Modelling binders for a DUF4806 domain-containing protein from Calyptratae

The target is a DUF4806 domain-containing protein from Calyptratae, and the sequence modelled may be one domain of it: MKSGVICLLQKRLLQRVGGKDVTCFIKMAIKTVISDELAVNLTWRGTSEKPSIQQFSIINLIADLSHLNYKTASVFDINRVCQQHFLHAKNRVNRKLKTVNH
The binder is an 85-residue minibinder, and its starting sequence is: DEESDREFIKEALEELQEIIELISQADGNSPFDKEKVEELRDAAEEIGKAYDSGGSVDKLFEQFKKAAQLLFEISAKPLIAEEEQ

Co-folded model of the target and the binder:
Amino acid sequence: MKSGVICLLQKRLLQRVGGKDVTCFIKMAIKTVISDELAVNLTWRGTSEKPSIQQFSIINLIADLSHLNYKTASVFDINRVCQQHFLHAKNRVNRKLKTVNH
Amino acid sequence: DEESDREFIKEALEELQEIIELISQADGNSPFDKEKVEELRDAAEEIGKAYDSGGSVDKLFEQFKKAAQLLFEISAKPLIAEEEQ
């Protein structure tokens, strides 16, 4: 069985994500499918130690929705927001692990 | 619209259950994290219970978010783990 219905489900889940601008949308959309803890193990372009997120179709879906919902967003802007999201994932996980009063 | 969304959710749940059975039938050498597959099976069961009890479309979509995260994690972990060649 092709997973066409599951792909449509992902699209509908992501369409329910809001955001005041494309940057907020992309960050929330990625978090809907990819936890910060898992994101630490992914990179935008790939390294010898970490696979590229671009090999997964979900990232193309997020980019497509970004263009549909935010007509002035460029491919460059979308890619930069995605890259920064994964680049900073470890910092976000580390902040969750620290106590509030350090 | 509510009825068509509920029909879509039922179809999505059925396909999810088929996927779970396929990945569960893998040999003992399966690349899939068996604990995460069982978490996904549990999530699908919870969606089914909510669907059968007349749960709202909004609640059902929220529950599907958990399943979506588990599916991605299951697909991604084997690729991350293979960097130790």
Every structure and every outcome described here was computed, and nothing was measured in a laboratory.

The first round made two replacements, Glu18Ala in the binder's first helix and Gln69Lys in its third. The modelled interface improved, and both were carried forward. Residue 18 had no steady contact with the target as Glu and none as Ala. At 69, Lys did what Gln had done, with its side chain hydrogen-bonding to the backbone of target Lys31 and lying against target Thr32 and Val33. Binder Ile19 and Leu22 also picked up target Met1. These small apolar gains may have helped, but the contacts don't show which replacement mattered.

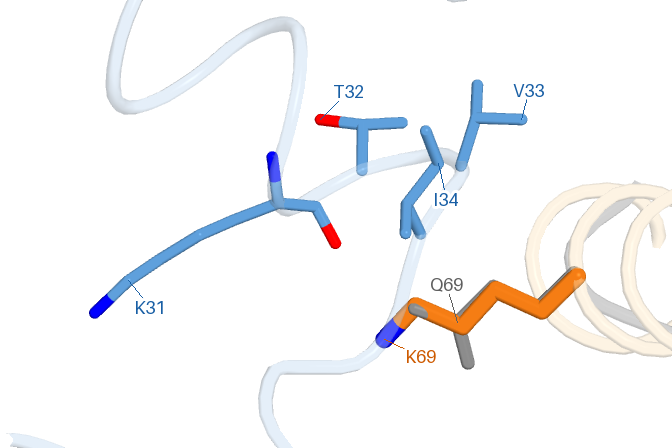
Close-up of the binder's Gln69Lys replacement, with the old side chain in gray, the new one in orange, and target residues Lys31, Thr32, Val33 and Ile34 in blue. Here and below, any dashes link polar atoms that lie close in one sampled model; some don't hold up in repeat predictions, and the text doesn't count them.

The next round tried Leu22Glu in the first helix together with Phe72His in the third. Predicted affinity decreased by a large margin, and neither was kept. Phe72 had been sitting among target Val33, Ile34, Leu38, Leu42, Ile53, Phe56 and Ile58, a wholly greasy setting, while Leu22 touched target Met1. The altered binder could not be placed on the target with any confidence, so there are no new contacts to compare. A likely reason is that both replacements put polar groups where the target offers apolar ones.

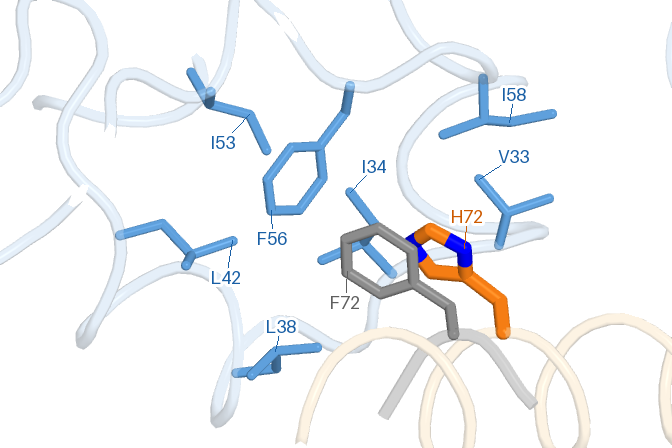
Close-up of the binder's Phe72His replacement beside target residues Val33, Ile34, Leu38, Leu42, Ile53, Phe56 and Ile58.

Position 72 came up again with Phe72Tyr, this time alongside Leu79Thr further along the third helix. The pair was predicted to bind far more weakly, and the working design stayed as it was. Tyr keeps the aromatic ring of Phe but adds a hydroxyl, and Thr is smaller and more polar than the Leu that had rested on target Phe56. No reliable placement came out of the model. The loss fits the idea that this greasy patch tolerates added polarity poorly, though the two changes can't be separated.

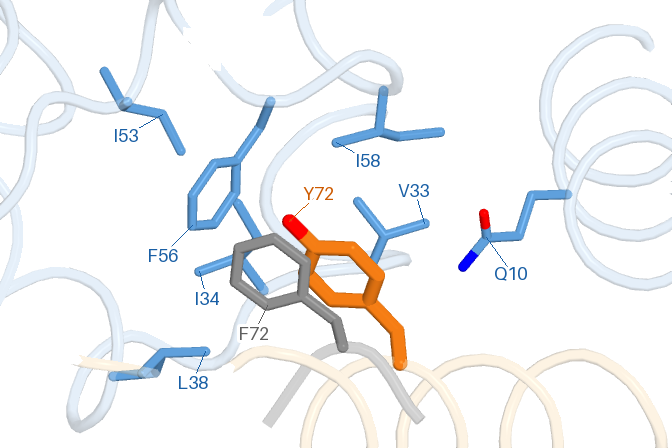
Close-up of the binder's Phe72Tyr replacement, with target residues Gln10, Val33, Ile34, Leu38, Ile53, Phe56 and Ile58.

Glu15Arg in the first helix and Phe61Glu in the third were tried together. The modelled interface deteriorated badly, and both were dropped. Glu15 had hydrogen-bonded to target Ser3 and lain against Ser3, Val5 and Ile6. Phe61 had covered target Leu9, Arg12, Leu13 and Arg16. The new binder had no trustworthy placement. Glu at 61 might have been expected to suit the two arginines, but it would also give up the apolar cover over the two leucines, which may be what counted.

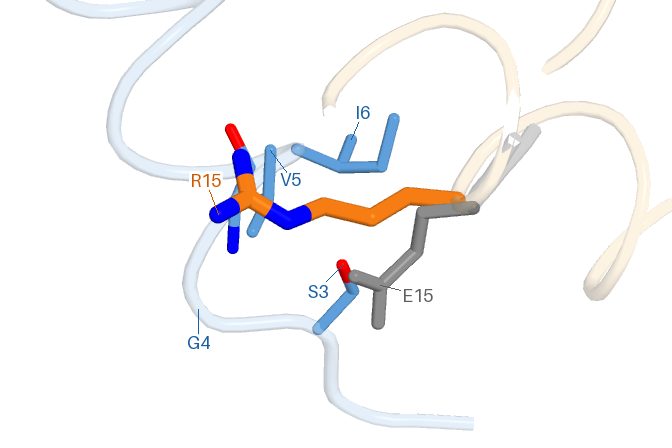
Close-up of the binder's Glu15Arg replacement, laid onto the earlier design's pose, with target residues Ser3, Gly4, Val5 and Ile6.

Two third-helix replacements followed, Leu71Asn and Glu73Lys. Predicted affinity fell sharply, so the working design did not change. Leu71 had made only marginal contact with target Ile6, and Glu73 had leaned on target Leu38. With both altered, the model gave no dependable arrangement of the two proteins. The earlier contacts were too modest to account for so large a loss, and its cause remains open.

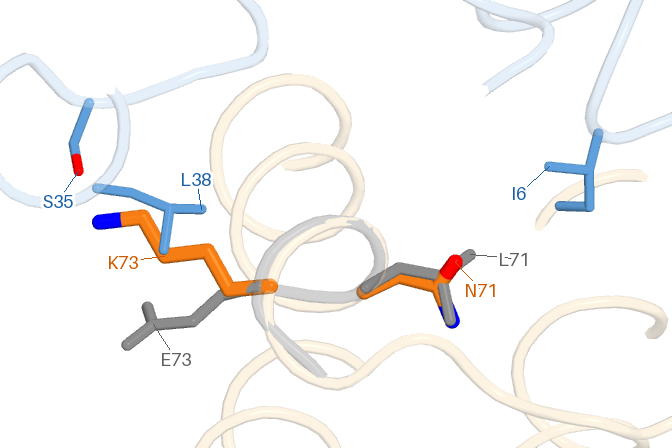
Close-up of the binder's Glu73Lys and Leu71Asn replacements, laid onto the earlier design's pose, with target residues Ile6, Ser35 and Leu38.

Ala68Val and Ile80Ala, again both in the third helix, made up the following round. This binder was predicted to bind much more weakly, and neither replacement was retained. Ala68 had only grazed target Leu13 and Val33, whereas Ile80 had filled space against target Asn41, Leu42 and Pro51. No confident placement was available for the variant. Cutting Ile80 back to Ala removes most of an apolar side chain, which is a plausible source of the loss, although the added bulk at 68 may have contributed.

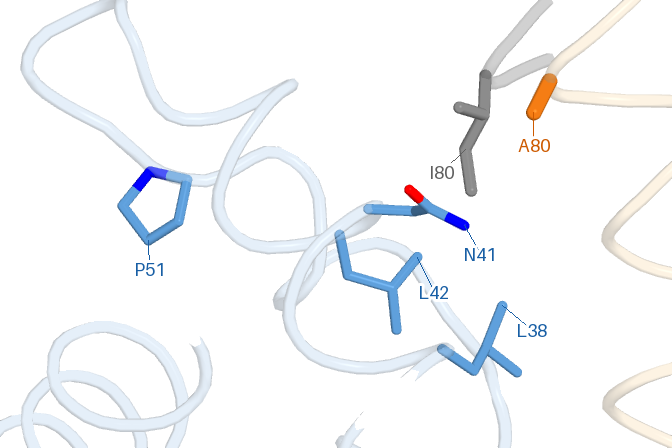
Close-up of the binder's Ile80Ala replacement and target residues Leu38, Asn41, Leu42 and Pro51.

The next pair was Phe72Met and Glu83Met, the second near the end of the third helix. The modelled interface improved, and both became part of the working design. Met72 made fewer contacts than Phe72 had, keeping target Ile34, Leu38 and Phe56. Glu83 had only skimmed its surroundings, but Met83 settled against target Ser48, Glu49, Lys50 and Pro51, and binder Ala76 gained target Leu38. Unlike His or Tyr, Met keeps position 72 free of strongly polar groups, which may be why it was accepted there.

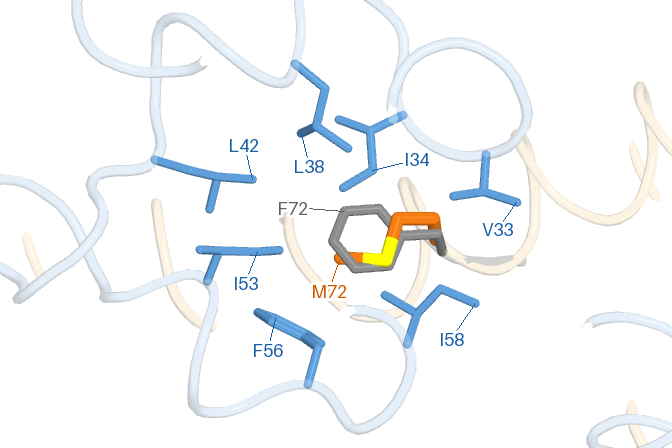
Close-up of the binder's Phe72Met replacement among target residues Val33, Ile34, Leu38, Leu42, Ile53, Phe56 and Ile58.

Ala76Met and Ile80Leu were then tested together. Predicted affinity was essentially unchanged, and the working design was left alone. Met76 added target Leu42 to the Leu38 and Phe56 that Ala76 already touched, and Leu80 kept Ile80's contacts with Asn41 and Pro51. Against that, binder Met72 lost target Ile34, Leu38 and Phe56 and gained only Ile58. The larger side chain at 76 may have displaced its neighbor, so that gains and losses roughly cancelled.

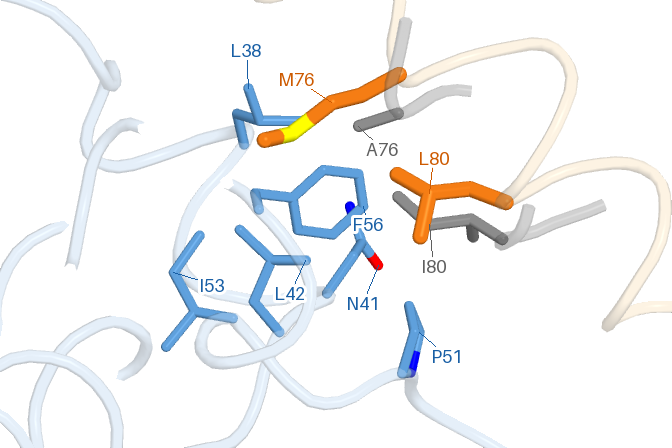
Close-up of the binder's Ile80Leu and Ala76Met replacements, with target residues Leu38, Asn41, Leu42, Pro51, Ile53 and Phe56.

In the next round Glu11Arg, in the first helix, was paired with Ile80Val in the third. The binder was predicted to bind more weakly, and both replacements were set aside. The contacts hardly moved: residue 11 still only brushed target Val5, and Val80 still met target Asn41 and Pro51. One possible reason is charge, since Arg11 brings a positive group toward a target helix that already carries Lys11, Arg12 and Arg16. Val is also a little smaller than Ile, so position 80 may share the blame.

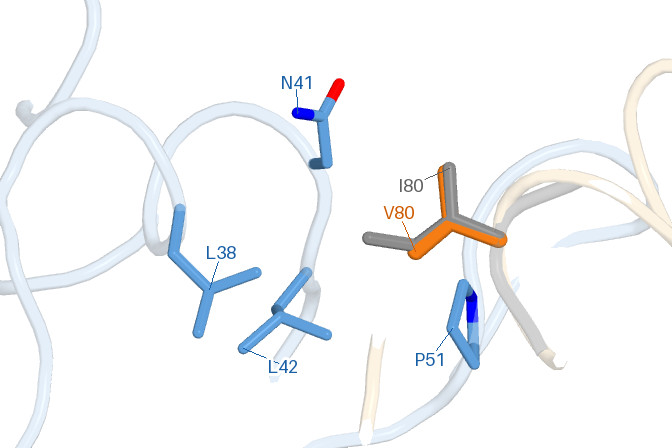
Close-up of the binder's Ile80Val replacement and target residues Leu38, Asn41, Leu42 and Pro51.

Phe8Tyr in the first helix and Leu79Val in the third came next. The modelled interface deteriorated, and the working design was kept. Phe8 had lain against target Leu8, Leu9 and Arg12, but Tyr8 held on to Arg12 alone. Val79 kept both of Leu79's contacts, target Pro51 and Phe56, while binder Glu15 lost its hydrogen bond to target Ser3. The retreat from the two leucines is the clearest change, and the added hydroxyl may be less at home beside them.

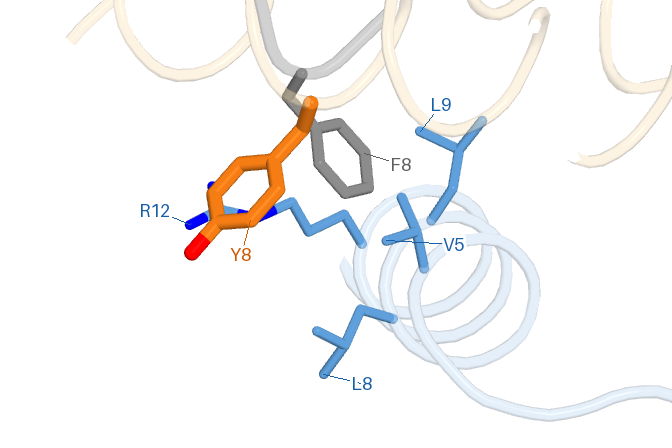
Close-up of the binder's Phe8Tyr replacement, with target residues Val5, Leu8, Leu9 and Arg12.

Phe8Tyr was tried once more, now with Glu15Arg. Predicted affinity decreased, and neither was adopted. Tyr8 again lost the packing against target Leu8 and Leu9, though its side chain now hydrogen-bonded to the backbone of Leu9 and it stayed against Arg12. Arg15 gave up Glu15's contacts with Ser3, Val5 and Ile6 and lay on target Leu8 instead. Binder Asp5 gained a salt bridge with target Arg16, but binder Phe61 let go of Leu9. The new polar contacts apparently did not repay the lost ones.

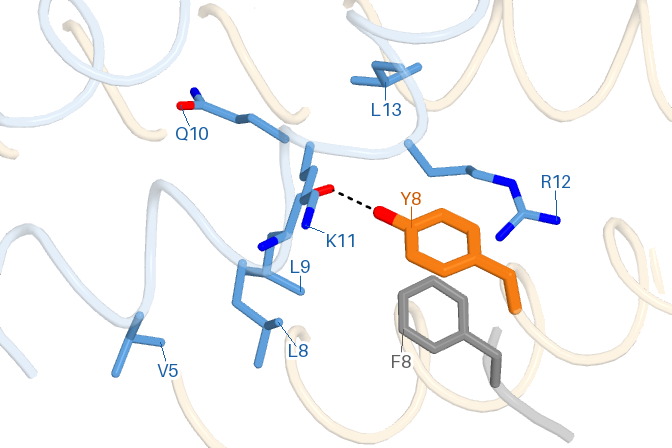
Close-up of the binder's Phe8Tyr replacement among target residues Val5, Leu8, Leu9, Gln10, Lys11, Arg12 and Leu13.

The third helix then received Ser75Gln and Ala76Val. The modelled interface improved, and both were carried forward. Gln75, like Ser75, only grazed target Phe56. Val76 held Ala76's contacts with Leu38 and Phe56 and added Leu42. Binder Met72 also reached target Ile58, while binder Leu79 lost Pro51. A modest increase in apolar bulk at 76 seems to fit here, although the part played by Gln75 was not isolated.

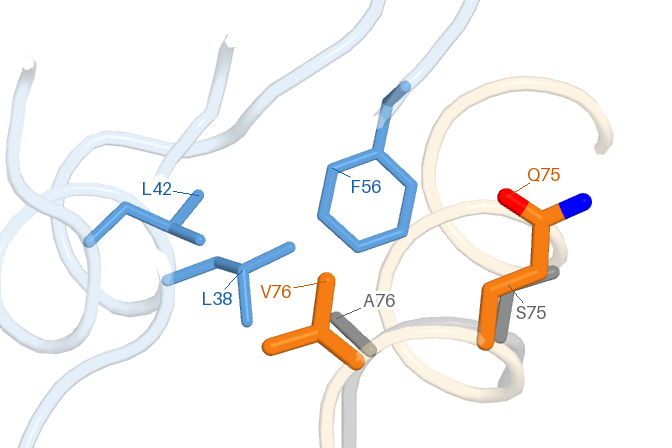
Close-up of the binder's Ala76Val and Ser75Gln replacements, with target residues Leu38, Leu42 and Phe56.

Phe8Met and Val76Phe were introduced together. The variant was predicted to bind far more weakly, and the working design stood. The direct contacts held up: Met8 touched the same target Leu8, Leu9 and Arg12 as Phe8, and Phe76 even added Ile53. Nearby, however, binder Met72 lost Leu38, and binder Leu79 exchanged Phe56 for Pro51. Phe76 may be too large for its surroundings, but these shifts do not fully explain so heavy a loss.

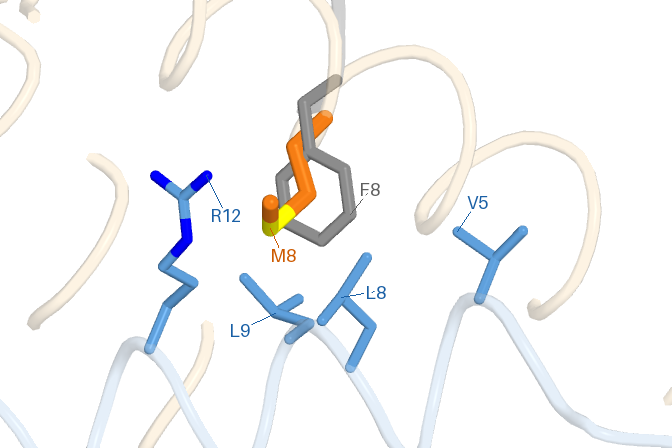
Close-up of the binder's Phe8Met replacement and target residues Val5, Leu8, Leu9 and Arg12.

Glu15Leu and Ile19Ser, both in the first helix, were next. Predicted affinity increased, and the pair entered the working design. The binder shifted on the target. Leu15 left Glu15's partners Ser3, Val5 and Ile6 for target Leu8 and Leu9, while Ser19 only skimmed the surface where Ile19 had pressed on Ile6. Binder Asp5 moved its salt bridge from Arg12 to Arg16, and binder Phe8 traded Leu8 and Leu9 for Leu13 and Arg16, keeping Arg12. An apolar residue at 15 matches the leucines it now meets, which may be the main gain.

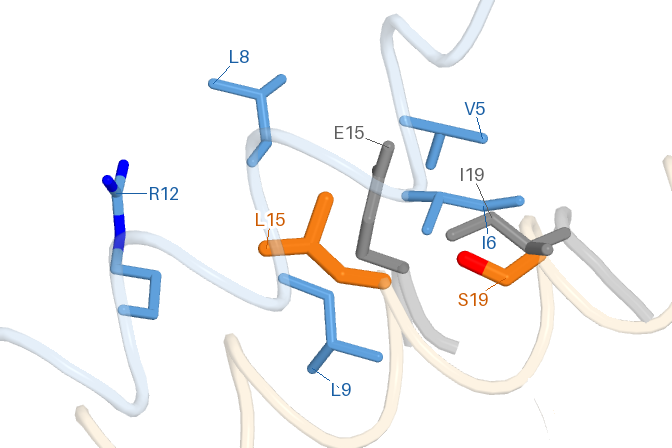
Close-up of the binder's Glu15Leu and Ile19Ser replacements, with the old binder laid onto the new pose and target residues Val5, Ile6, Leu8, Leu9 and Arg12.

Ala12Arg and Leu22Val, also in the first helix, followed. The modelled interface deteriorated severely, and both were rejected. Arg12 of the binder did gain contacts, with its side chain hydrogen-bonding to the backbone of target Leu8 and lying against that residue. Leu22 had only marginal contacts, and Val22 had no steady ones. Meanwhile binder Phe8 lost Leu13 and Arg16, and binder Lys69 lost Ile34. A long, charged side chain in place of small Ala12 may have disturbed the packing around it.

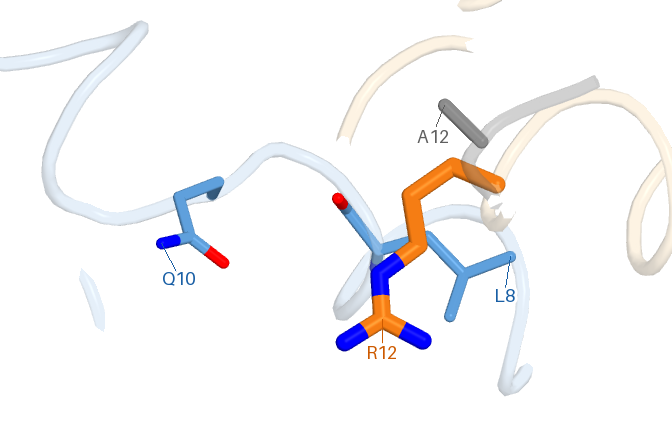
Close-up of the binder's Ala12Arg replacement, with the old binder laid onto the new pose and target residues Leu8 and Gln10.

Leu71Phe and Lys77Gln were tried in the third helix. Predicted affinity dropped steeply, and the working design was unchanged. Phe71 packed against target Ile6, where Leu71 had merely grazed Leu9, and binder Phe64 gained Leu9. Lys77's faint contact with Leu38 disappeared. The costs lay elsewhere: binder Phe8 lost Leu13, and Lys69 lost both its hydrogen bond to the Lys31 backbone and its contact with Ile34. The extra bulk of Phe71 may have forced these changes.

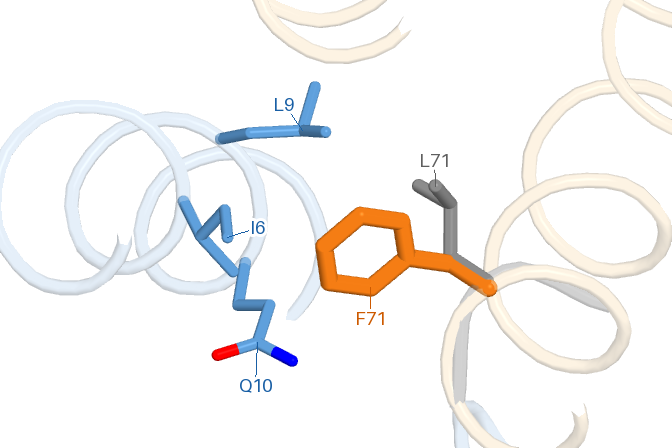
Close-up of the binder's Leu71Phe replacement, with target residues Ile6, Leu9 and Gln10.

No later variant displaced the design that took up Glu15Leu and Ile19Ser, so it is the overall best, and it is predicted to bind far more tightly than the starting binder. It carries Glu15Leu, Glu18Ala, Ile19Ser, Gln69Lys, Phe72Met, Ser75Gln, Ala76Val and Glu83Met: DEESDREFIKEALELLQASIELISQADGNSPFDKEKVEELRDAAEEIGKAYDSGGSVDKLFEQFKKAAKLLMEIQVKPLIAEMEQ

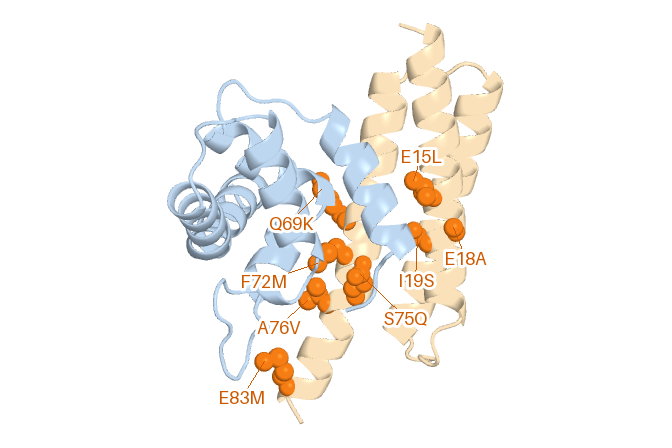
The whole final complex, with the target in pale blue, the binder in pale orange, and the side chains that differ from the start shown as orange spheres.

What this target wants, as far as the predictions go, is a mostly apolar face on two binder helices with a few well-placed charges. On the third helix, positions 72, 76, 79 and 80 cover target Leu38, Leu42, Phe56 and Pro51. The predictions favor Met at 72, with His and Tyr both failing in pairs; Val at 76, where Met brought no gain and Phe came with a large loss; Leu at 79, where Thr and Val sat in losing pairs; and Ile at 80, which Leu roughly matched while Val and Ala came with losses. Met at 83 extends this cover to the loop from Ser48 to Pro51, and Lys at 69 reaches the Lys31 backbone.

On the first helix, Phe is favored at 8, since Tyr twice and Met once came with losses, and Leu at 15, where Arg was in a losing pair twice. Asp5 and Glu11 pair with target Arg16 and Arg12, so acidic residues suit that edge, and Arg at 11 is best avoided. Phe61 is worth keeping beside target Leu13 and Arg16. The predictions also advise against Arg at 12 and against Asn or Phe at 71. All of this rests on paired replacements, so testing them singly would be the most useful next step.